A nanobody against an HD domain-containing protein

The target is an HD domain-containing protein from Bacteroidales, or possibly one domain of it. Its site is a helical surface where acidic side chains lie beside hydrophobic ones.

Target sequence: MTRQDYEAYLERYAEKIEIIRQQAHELHQSVNQIYGDGLPYGYHLDMVVQGVCDYGHLVCAKEDDVLPLFFGSYYHDSIEDARLTYNDVMHVARNLLTEEQALMATEIVYALTNDKGRTRAERAGEKYYAGIRETPYAPFVKLCDRLANTTYSCSAMDSDNTRMKEVYKQEMGHFLQSINAKSDDVRLAVPHEVVLKIAECVIGDIEREERDGTAWWLE

Starting nanobody: QVQLVESGGGLVQPGGSLRLSCAASGFSFDESAMTWVRQAPGKGPEWIATIYKSGRAFYDDSTKGRFTISRDNAKNTLYLQMTSLKPEDTALYYCAKIRYYFGRPYEGSIQYRGPGTQVTVSS

Folding the sequences together gives this model.
Amino acid sequence: MTRQDYEAYLERYAEKIEIIRQQAHELHQSVNQIYGDGLPYGYHLDMVVQGVCDYGHLVCAKEDDVLPLFFGSYYHDSIEDARLTYNDVMHVARNLLTEEQALMATEIVYALTNDKGRTRAERAGEKYYAGIRETPYAPFVKLCDRLANTTYSCSAMDSDNTRMKEVYKQEMGHFLQSINAKSDDVRLAVPHEVVLKIAECVIGDIEREERDGTAWWLE
Amino acid sequence: QVQLVESGGGLVQPGGSLRLSCAASGFSFDESAMTWVRQAPGKGPEWIATIYKSGRAFYDDSTKGRFTISRDNAKNTLYLQMTSLKPEDTALYYCAKIRYYFGRPYEGSIQYRGPGTQVTVSS
Repeated sequence: MTRQDYEAYLERYAEKIEIIRQQAHELHQSVNQIYGDGLPYGYHLDMVVQGVCDYGHLVCAKEDDVLPLFFGSYYHDSIEDARLTYNDVMHVARNLLTEEQALMATEIVYALTNDKGRTRAERAGEKYYAGIRETPYAPFVKLCDRLANTTYSCSAMDSDNTRMKEVYKQEMGHFLQSINAKSDDVRLAVPHEVVLKIAECVIGDIEREERDGTAWWLE
Repeated sequence: QVQLVESGGGLVQPGGSLRLSCAASGFSFDESAMTWVRQAPGKGPEWIATIYKSGRAFYDDSTKGRFTISRDNAKNTLYLQMTSLKPEDTALYYCAKIRYYFGRPYEGSIQYRGPGTQVTVSS
């Protein structure tokens, strides 16, 4: 979508998106989930969706996909962290969206859910990323999740955030390869503009590291 | 000419109450999403609440249950009722006409804003 058409849609449907936001916030509050240094988990959800506001026009194929994209973004941890099932998410989505939109939104949430009780991170991670690469908008939402986490780590100077910032920097190449569907479908895109935004945080001298080949994933 | 003029701020003791008003002119107030934002010295802007033309209101978790946003479309006036005030509520409070807002105020989503009214909570 063009940026202008995307922003006009956000304005038109802002009240419905705020309903989705409030419900997702209440859900994670009900299980007392915390983000970072004692913040409500809704703080993280709002950071993820800020990326969706700023960059979602780069991946949205049509207007009808905007609401599913926002629902999937707000609810992306609802199965993993807030004890919802696939059917619970689908039920909530049907109250606010069309049947087709509700299915798309629920598929995004499901694709972004790690396998529960996994015994080996590598094995579960492989299935997890394969599901993301196959699901429209899931690569983009995962990228916005990474943007939110890196932005938070860069804004705080305590030892845990400094350590996580370095972890994200070292993981970035593998992460980008893992979510890259290598597809012409715009809904599976990993927009370079978002990658550059993450790089501004985790890399001090982008030009030097590109020139030296140490940040090969920026290409 | 669009104008938003806040009033009702002042000095109040902890546990006290205030009601802020925002007089609006120069646009279709009854068709607009309206919000309250506050900014403390040395801090970024903090969203408080948004009310849509339907009358449905949404609140930040930090003030939920203590603050109530409302509107009177006949008077083109936005309100913020504040109760159980705390020292950390000390800030410049301003109203804004917005396109949309999803938990974070930013310049791109605010179309018009007022100069604000100071609220100081201190014993």

All structures and changes in binding come from computational prediction, not laboratory measurement. Numbering runs sequentially along each chain, and mutations always refer to the binder, which meets the target through its CDR2 and CDR3 loops.

Round 1 tests Tyr100Thr in CDR3, where the tyrosine rests against target Leu10 and Glu11. Due to this mutation, the predicted interaction is severely undermined. No reliable binding geometry emerges, perhaps because threonine cannot cover the same surface.

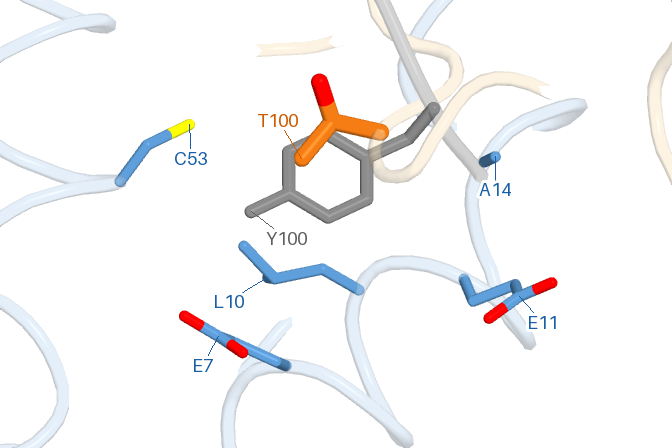
Tyr100Thr near target Leu10 and Glu11, with the old side chain gray, the new one orange and target residues blue. Each close-up shows one of several predicted models, with close polar atoms joined by dashes; some don't hold up in repeat predictions, and the text doesn't count them.

Round 2 replaces the same ring through Tyr100Leu. The effect on computed binding is strongly negative. The binder's placement is uncertain, suggesting that hydrophobicity alone is insufficient here.

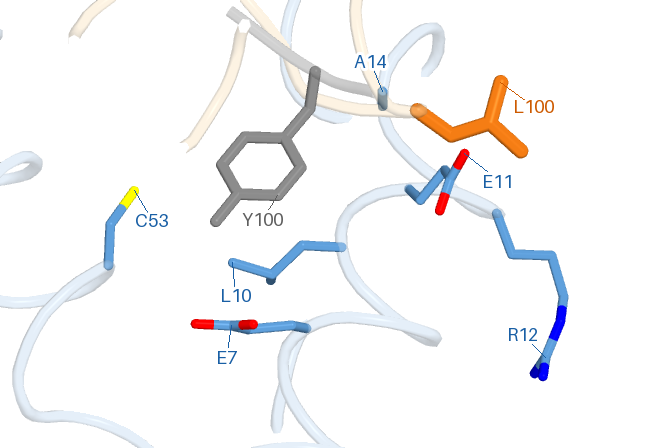
Tyr100Leu, overlaid on the earlier pose, near target Leu10 and Glu11.

Round 3 tries Tyr100Ser. Compared with the running best, still the starting design, this binder shows a large loss of predicted affinity. It too lacks a dependable pose, so a hydroxyl apparently cannot replace the ring.

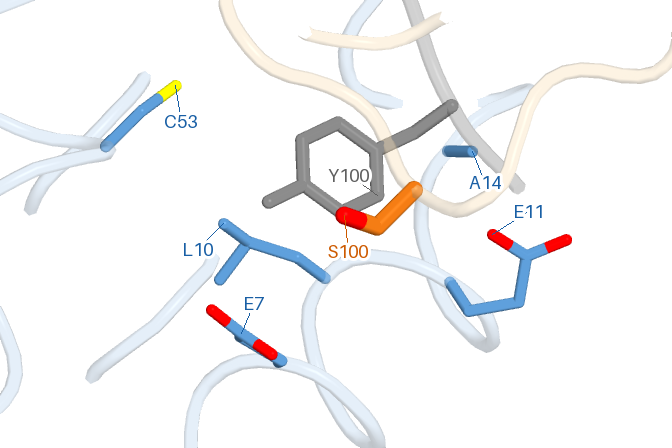
Tyr100Ser near target Leu10 and Glu11.

Round 4 makes Arg56Asn in CDR2, where arginine leans on target Ile19. Afterward, the binder is expected to bind tighter, and it becomes the running best. Asparagine touches and hydrogen-bonds to target Glu15, its short amide probably well placed to donate to that carboxylate.

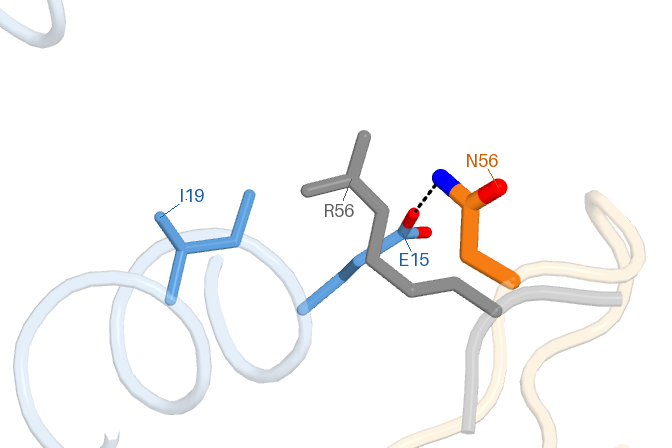
Arg56Asn beside target Glu15 and Ile19.

Round 5 adds Tyr106Ser, removing a CDR3 ring from target Cys53. This renders the binder more potent at binding in the model, and it is kept alongside Asn56. Serine only grazes the target, but binder Tyr100 now reaches Cys53, while binder Glu107 gains a salt bridge to target Arg3 and a backbone hydrogen bond to target Asp54. Although salt bridges to target Glu11 and Glu26 disappear, shedding bulk may let the loop settle better.

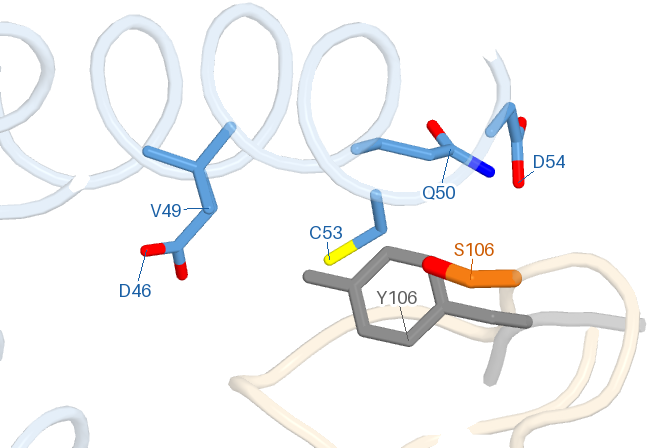
Tyr106Ser near target Gln50, Cys53 and Asp54.

Round 6 combines Tyr52His, Phe102Asn and Ser106Phe. Binder Tyr52, in CDR2, covers target Ala14, Glu15 and Glu18, while binder Phe102 occupies a hydrophobic patch of target Ala14, Ile17, Cys53 and Phe70. The combination strongly disfavors predicted binding. No clear pose remains; a polar amide would suit that patch poorly, but the blame cannot be assigned to one mutation.

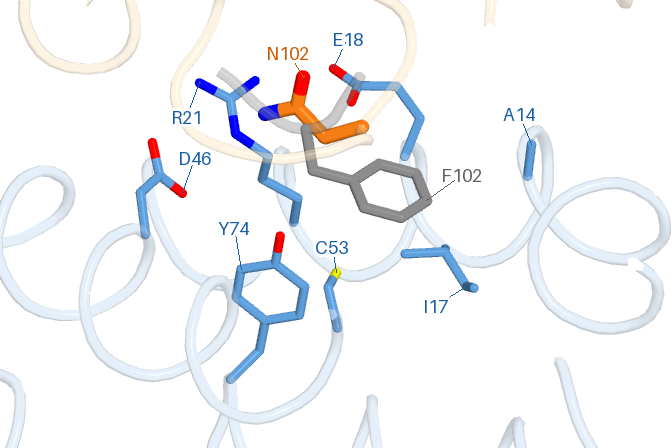
Phe102Asn near target Ala14, Ile17 and Cys53.

Round 7 introduces Tyr52Asn, Arg99Asn and Glu107Asn, replacing that CDR2 ring and the side chains paired with target Glu7 and Arg3. Due to these mutations, the modelled interaction is greatly weakened. The binder cannot be placed reliably, plausibly because packing and charge pairing vanish together.

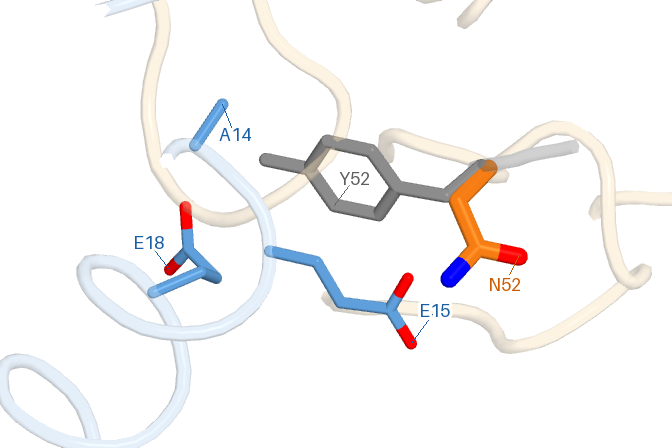
Tyr52Asn, overlaid on the earlier pose, near target Ala14, Glu15 and Glu18.

Round 8 makes Tyr100Phe, Pro105Ala and Ile110Phe in CDR3. The tyrosine touches target Leu10 and Cys53, the proline has a backbone hydrogen bond to target Gln50, and the isoleucine has no lasting contact. The effect on predicted binding is roughly neutral, and the running best stands. Phe100 keeps the packing and adds target Glu7, Ala105 keeps the bond, and Phe110 remains unengaged. Position 100 thus seems to need its ring more than its hydroxyl.

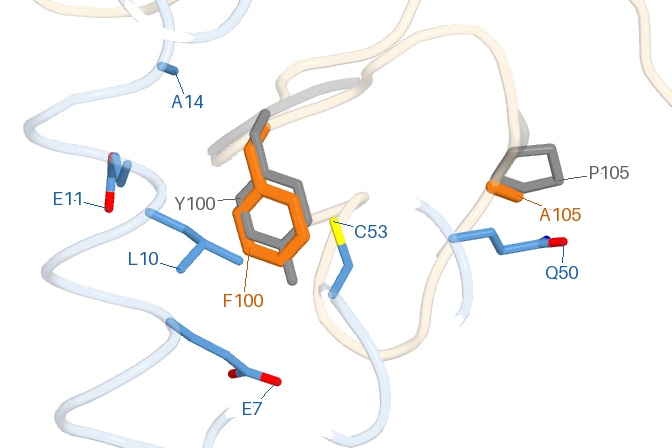
Tyr100Phe and Pro105Ala near target Leu10, Gln50 and Cys53.

Round 9 tests Phe102Val at the hydrophobic patch. Relative to the running best, the binder loses predicted affinity. The pose shifts, with valine against target Asp46, Val49, Gln50 and Cys53, and binder Tyr100 reaching target Ala14 and Ile17. Valine is probably too short to fill the ring's place.

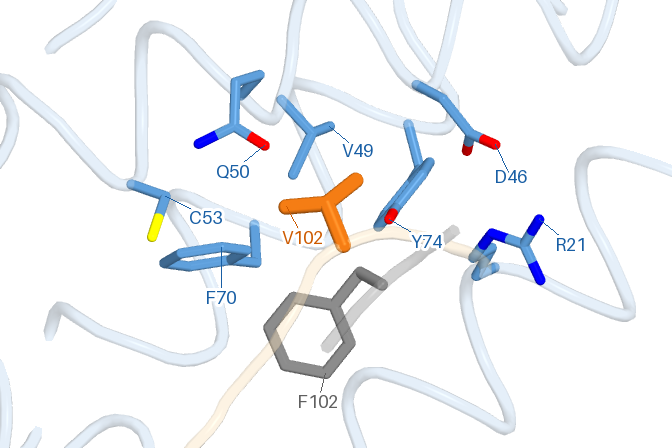
Phe102Val near target Asp46, Val49, Gln50 and Cys53.

Round 10 adds a hydroxyl to the same ring through Phe102Tyr. After this mutation, the binder is expected to bind more loosely. Tyrosine retains only target Cys53, perhaps because burying its hydroxyl in the patch is costly.

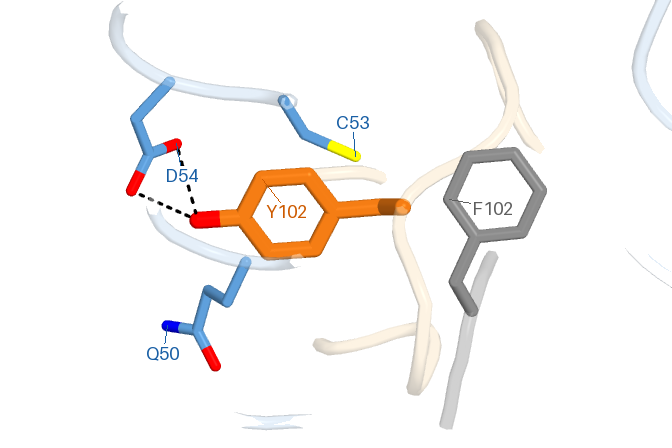
Phe102Tyr near target Gln50, Cys53 and Asp54, with the old binder overlaid on the new pose.

Round 11 joins Arg99Tyr, Arg104His and Ser106Thr. Binder Arg99 lies along target Glu7 and Glu11, and binder Arg104 along target Asp46, Met47 and Gln50; the serine is peripheral. The mutations render the modelled binder far less potent at binding. The replacements at most brush the target, and salt bridges to target Glu7 and Arg3 are lost. The long, positive arginines presumably suit these acidic surroundings better.

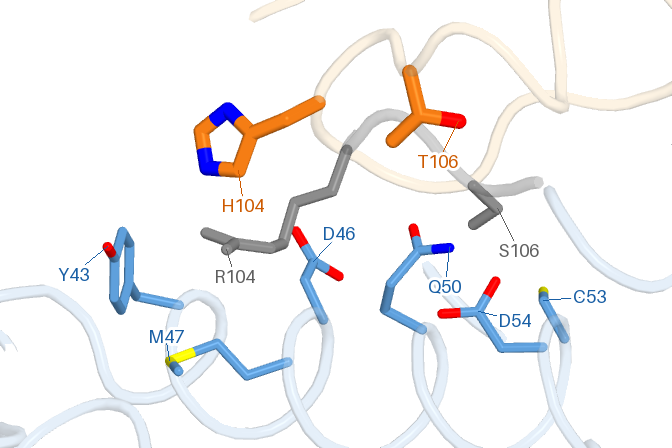
Arg104His and Ser106Thr near target Tyr43, Asp46 and Gln50.

Round 12 makes Tyr101Thr, at a CDR3 residue that only skims target Glu18. This mutation strongly disfavors computed binding. Threonine finds no stable partner, and packing elsewhere on target Glu15 and Met47 lapses. These contacts do not explain so large a loss.

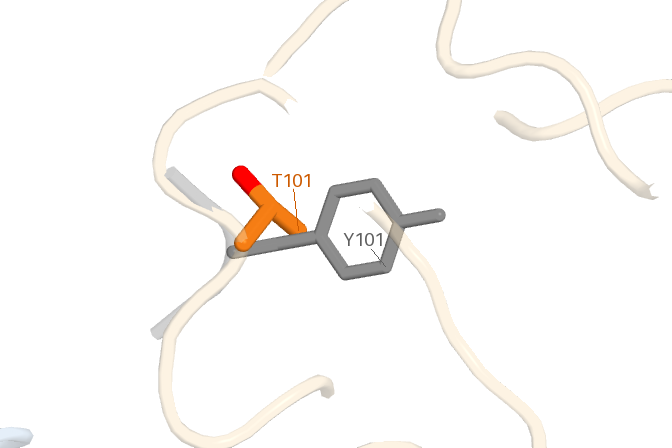
Tyr101Thr, with no target residue near enough to draw.

Round 13 tests Phe58Gln, where the CDR2 ring spans target Glu15, Glu18, Ile19 and Gln22. Due to this mutation, the predicted interaction is badly undermined. The binder shifts, and glutamine scarcely reaches Glu18 and Gln22. A flexible amide probably cannot match a flat, nonpolar face against this helix.

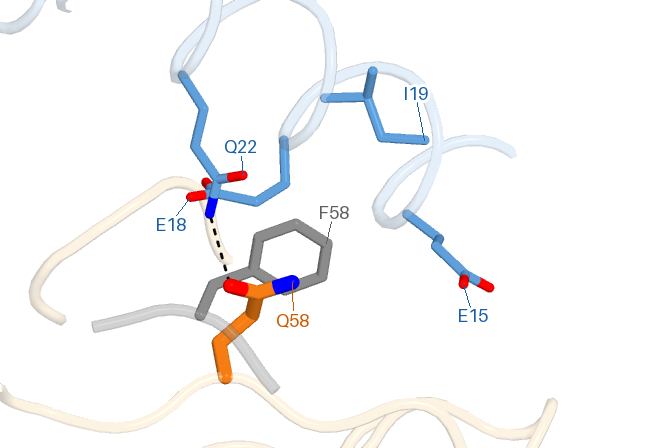
Phe58Gln beside target Glu15, Glu18, Ile19 and Gln22.

Round 14 combines Tyr52Thr, Tyr100Val and Phe102Tyr, altering the rings on target Glu15, Leu10 and Phe70, respectively. The effect on modelled binding is sharply negative. No trustworthy pose results, consistent with the earlier sensitivity of binder positions 100 and 102.

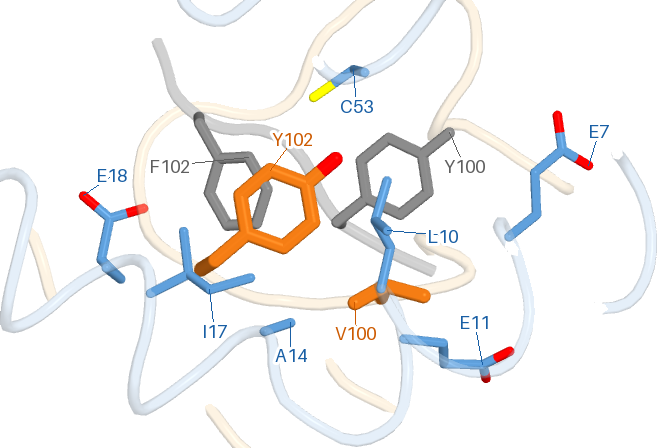
Phe102Tyr and Tyr100Val, overlaid on the earlier pose, near target Leu10, Ile17 and Cys53.

Round 15 introduces Asn56Asp, Arg104Lys and Pro105His, at residues hydrogen-bonded to target Glu15 or Gln50. Compared with the running best, predicted affinity falls. Asp56 sets a negative charge beside Glu15, while Lys104 and His105 leave Gln50 for target Tyr43. Repulsion and lost hydrogen bonds may both contribute.

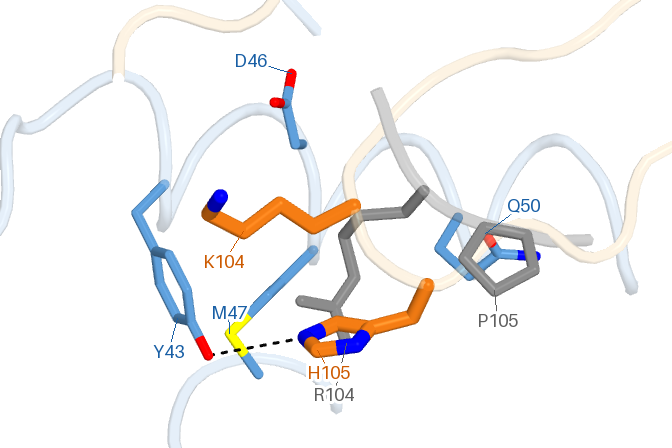
Arg104Lys and Pro105His near target Tyr43, Met47 and Gln50.

Round 16 makes Gly103Pro, Arg104Pro and Gly108Trp in CDR3. Both glycines touch the target only lightly, whereas the arginine lies across target Asp46, Met47 and Gln50. After these mutations, the binder is expected to bind tighter, and all three are kept. Pro103 nestles against target Asp46, Val49 and Gln50, with a backbone hydrogen bond to Gln50; Pro104 makes little contact and Trp108 none that persists. In the shifted pose, binder Tyr101 takes over the hydrophobic patch, binder Phe102 sits on target Gln50 and Cys53, and binder Lys97 pairs with target Glu11. The prolines may stiffen the loop in this arrangement, though no mutation is tested alone.

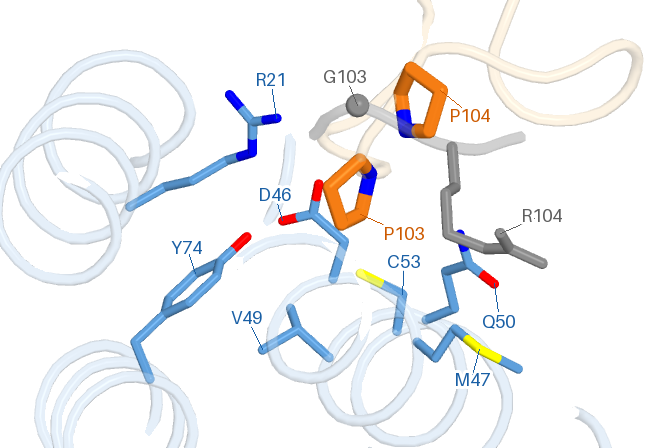
Gly103Pro and Arg104Pro near target Asp46, Val49 and Gln50.

Round 17 tries Tyr52Arg, Tyr100His and Pro103Asp, at residues resting on target Glu15, Leu10 and Asp46, among others. They render the binder far less potent in predicted binding. Its placement becomes uncertain, possibly because ring packing is disturbed and the new aspartate repels target Asp46.

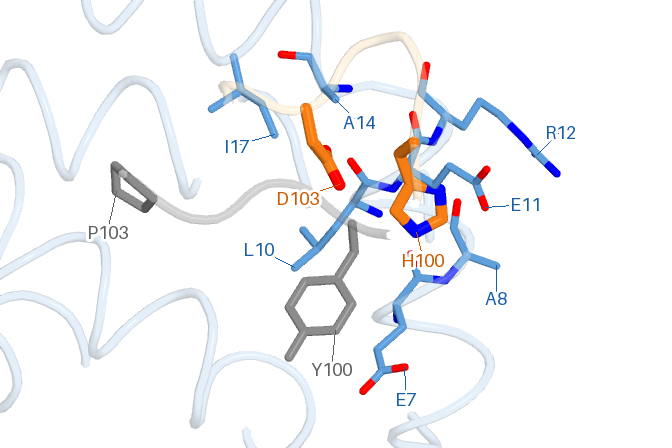
Pro103Asp and Tyr100His, overlaid on the earlier pose, with target Glu7, Leu10 and Glu11.

The best design overall comes from round 16. It carries Arg56Asn, Gly103Pro, Arg104Pro, Tyr106Ser and Gly108Trp, and is predicted to bind far better than the start, through a confidently modelled interface.

Final sequence: QVQLVESGGGLVQPGGSLRLSCAASGFSFDESAMTWVRQAPGKGPEWIATIYKSGNAFYDDSTKGRFTISRDNAKNTLYLQMTSLKPEDTALYYCAKIRYYFPPPSEWSIQYRGPGTQVTVSS

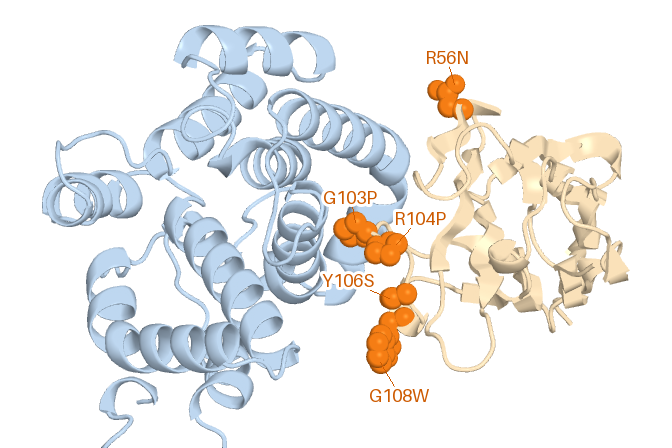
The final complex, with the target pale blue, the binder pale orange and mutated side chains as orange spheres.

The predictions favor a binder that lays aromatic rings against this target's helices. In CDR2, Tyr52 and Phe58 cover the stretch from target Ala14 to Gln22, while the neutral donors Ser54 and Asn56 hydrogen-bond to target Glu15. In CDR3, they favor tyrosine or phenylalanine at 100 against target Leu10, and phenylalanine at 102. Binder Tyr101 fills the hydrophobic patch, hydrogen-bonding to target Tyr74 and, backbone to backbone, to target Leu10. A small residue at 106, a positive Lys97 facing target Glu11, and prolines at 103 and 104, introduced together with Trp108, complete the favored design. The predictions argue against shrinking the rings at binder positions 58 and 100 to 102, against a hydroxyl on the ring at 102 and, less certainly, against acidic side chains facing target Glu15 or Asp46.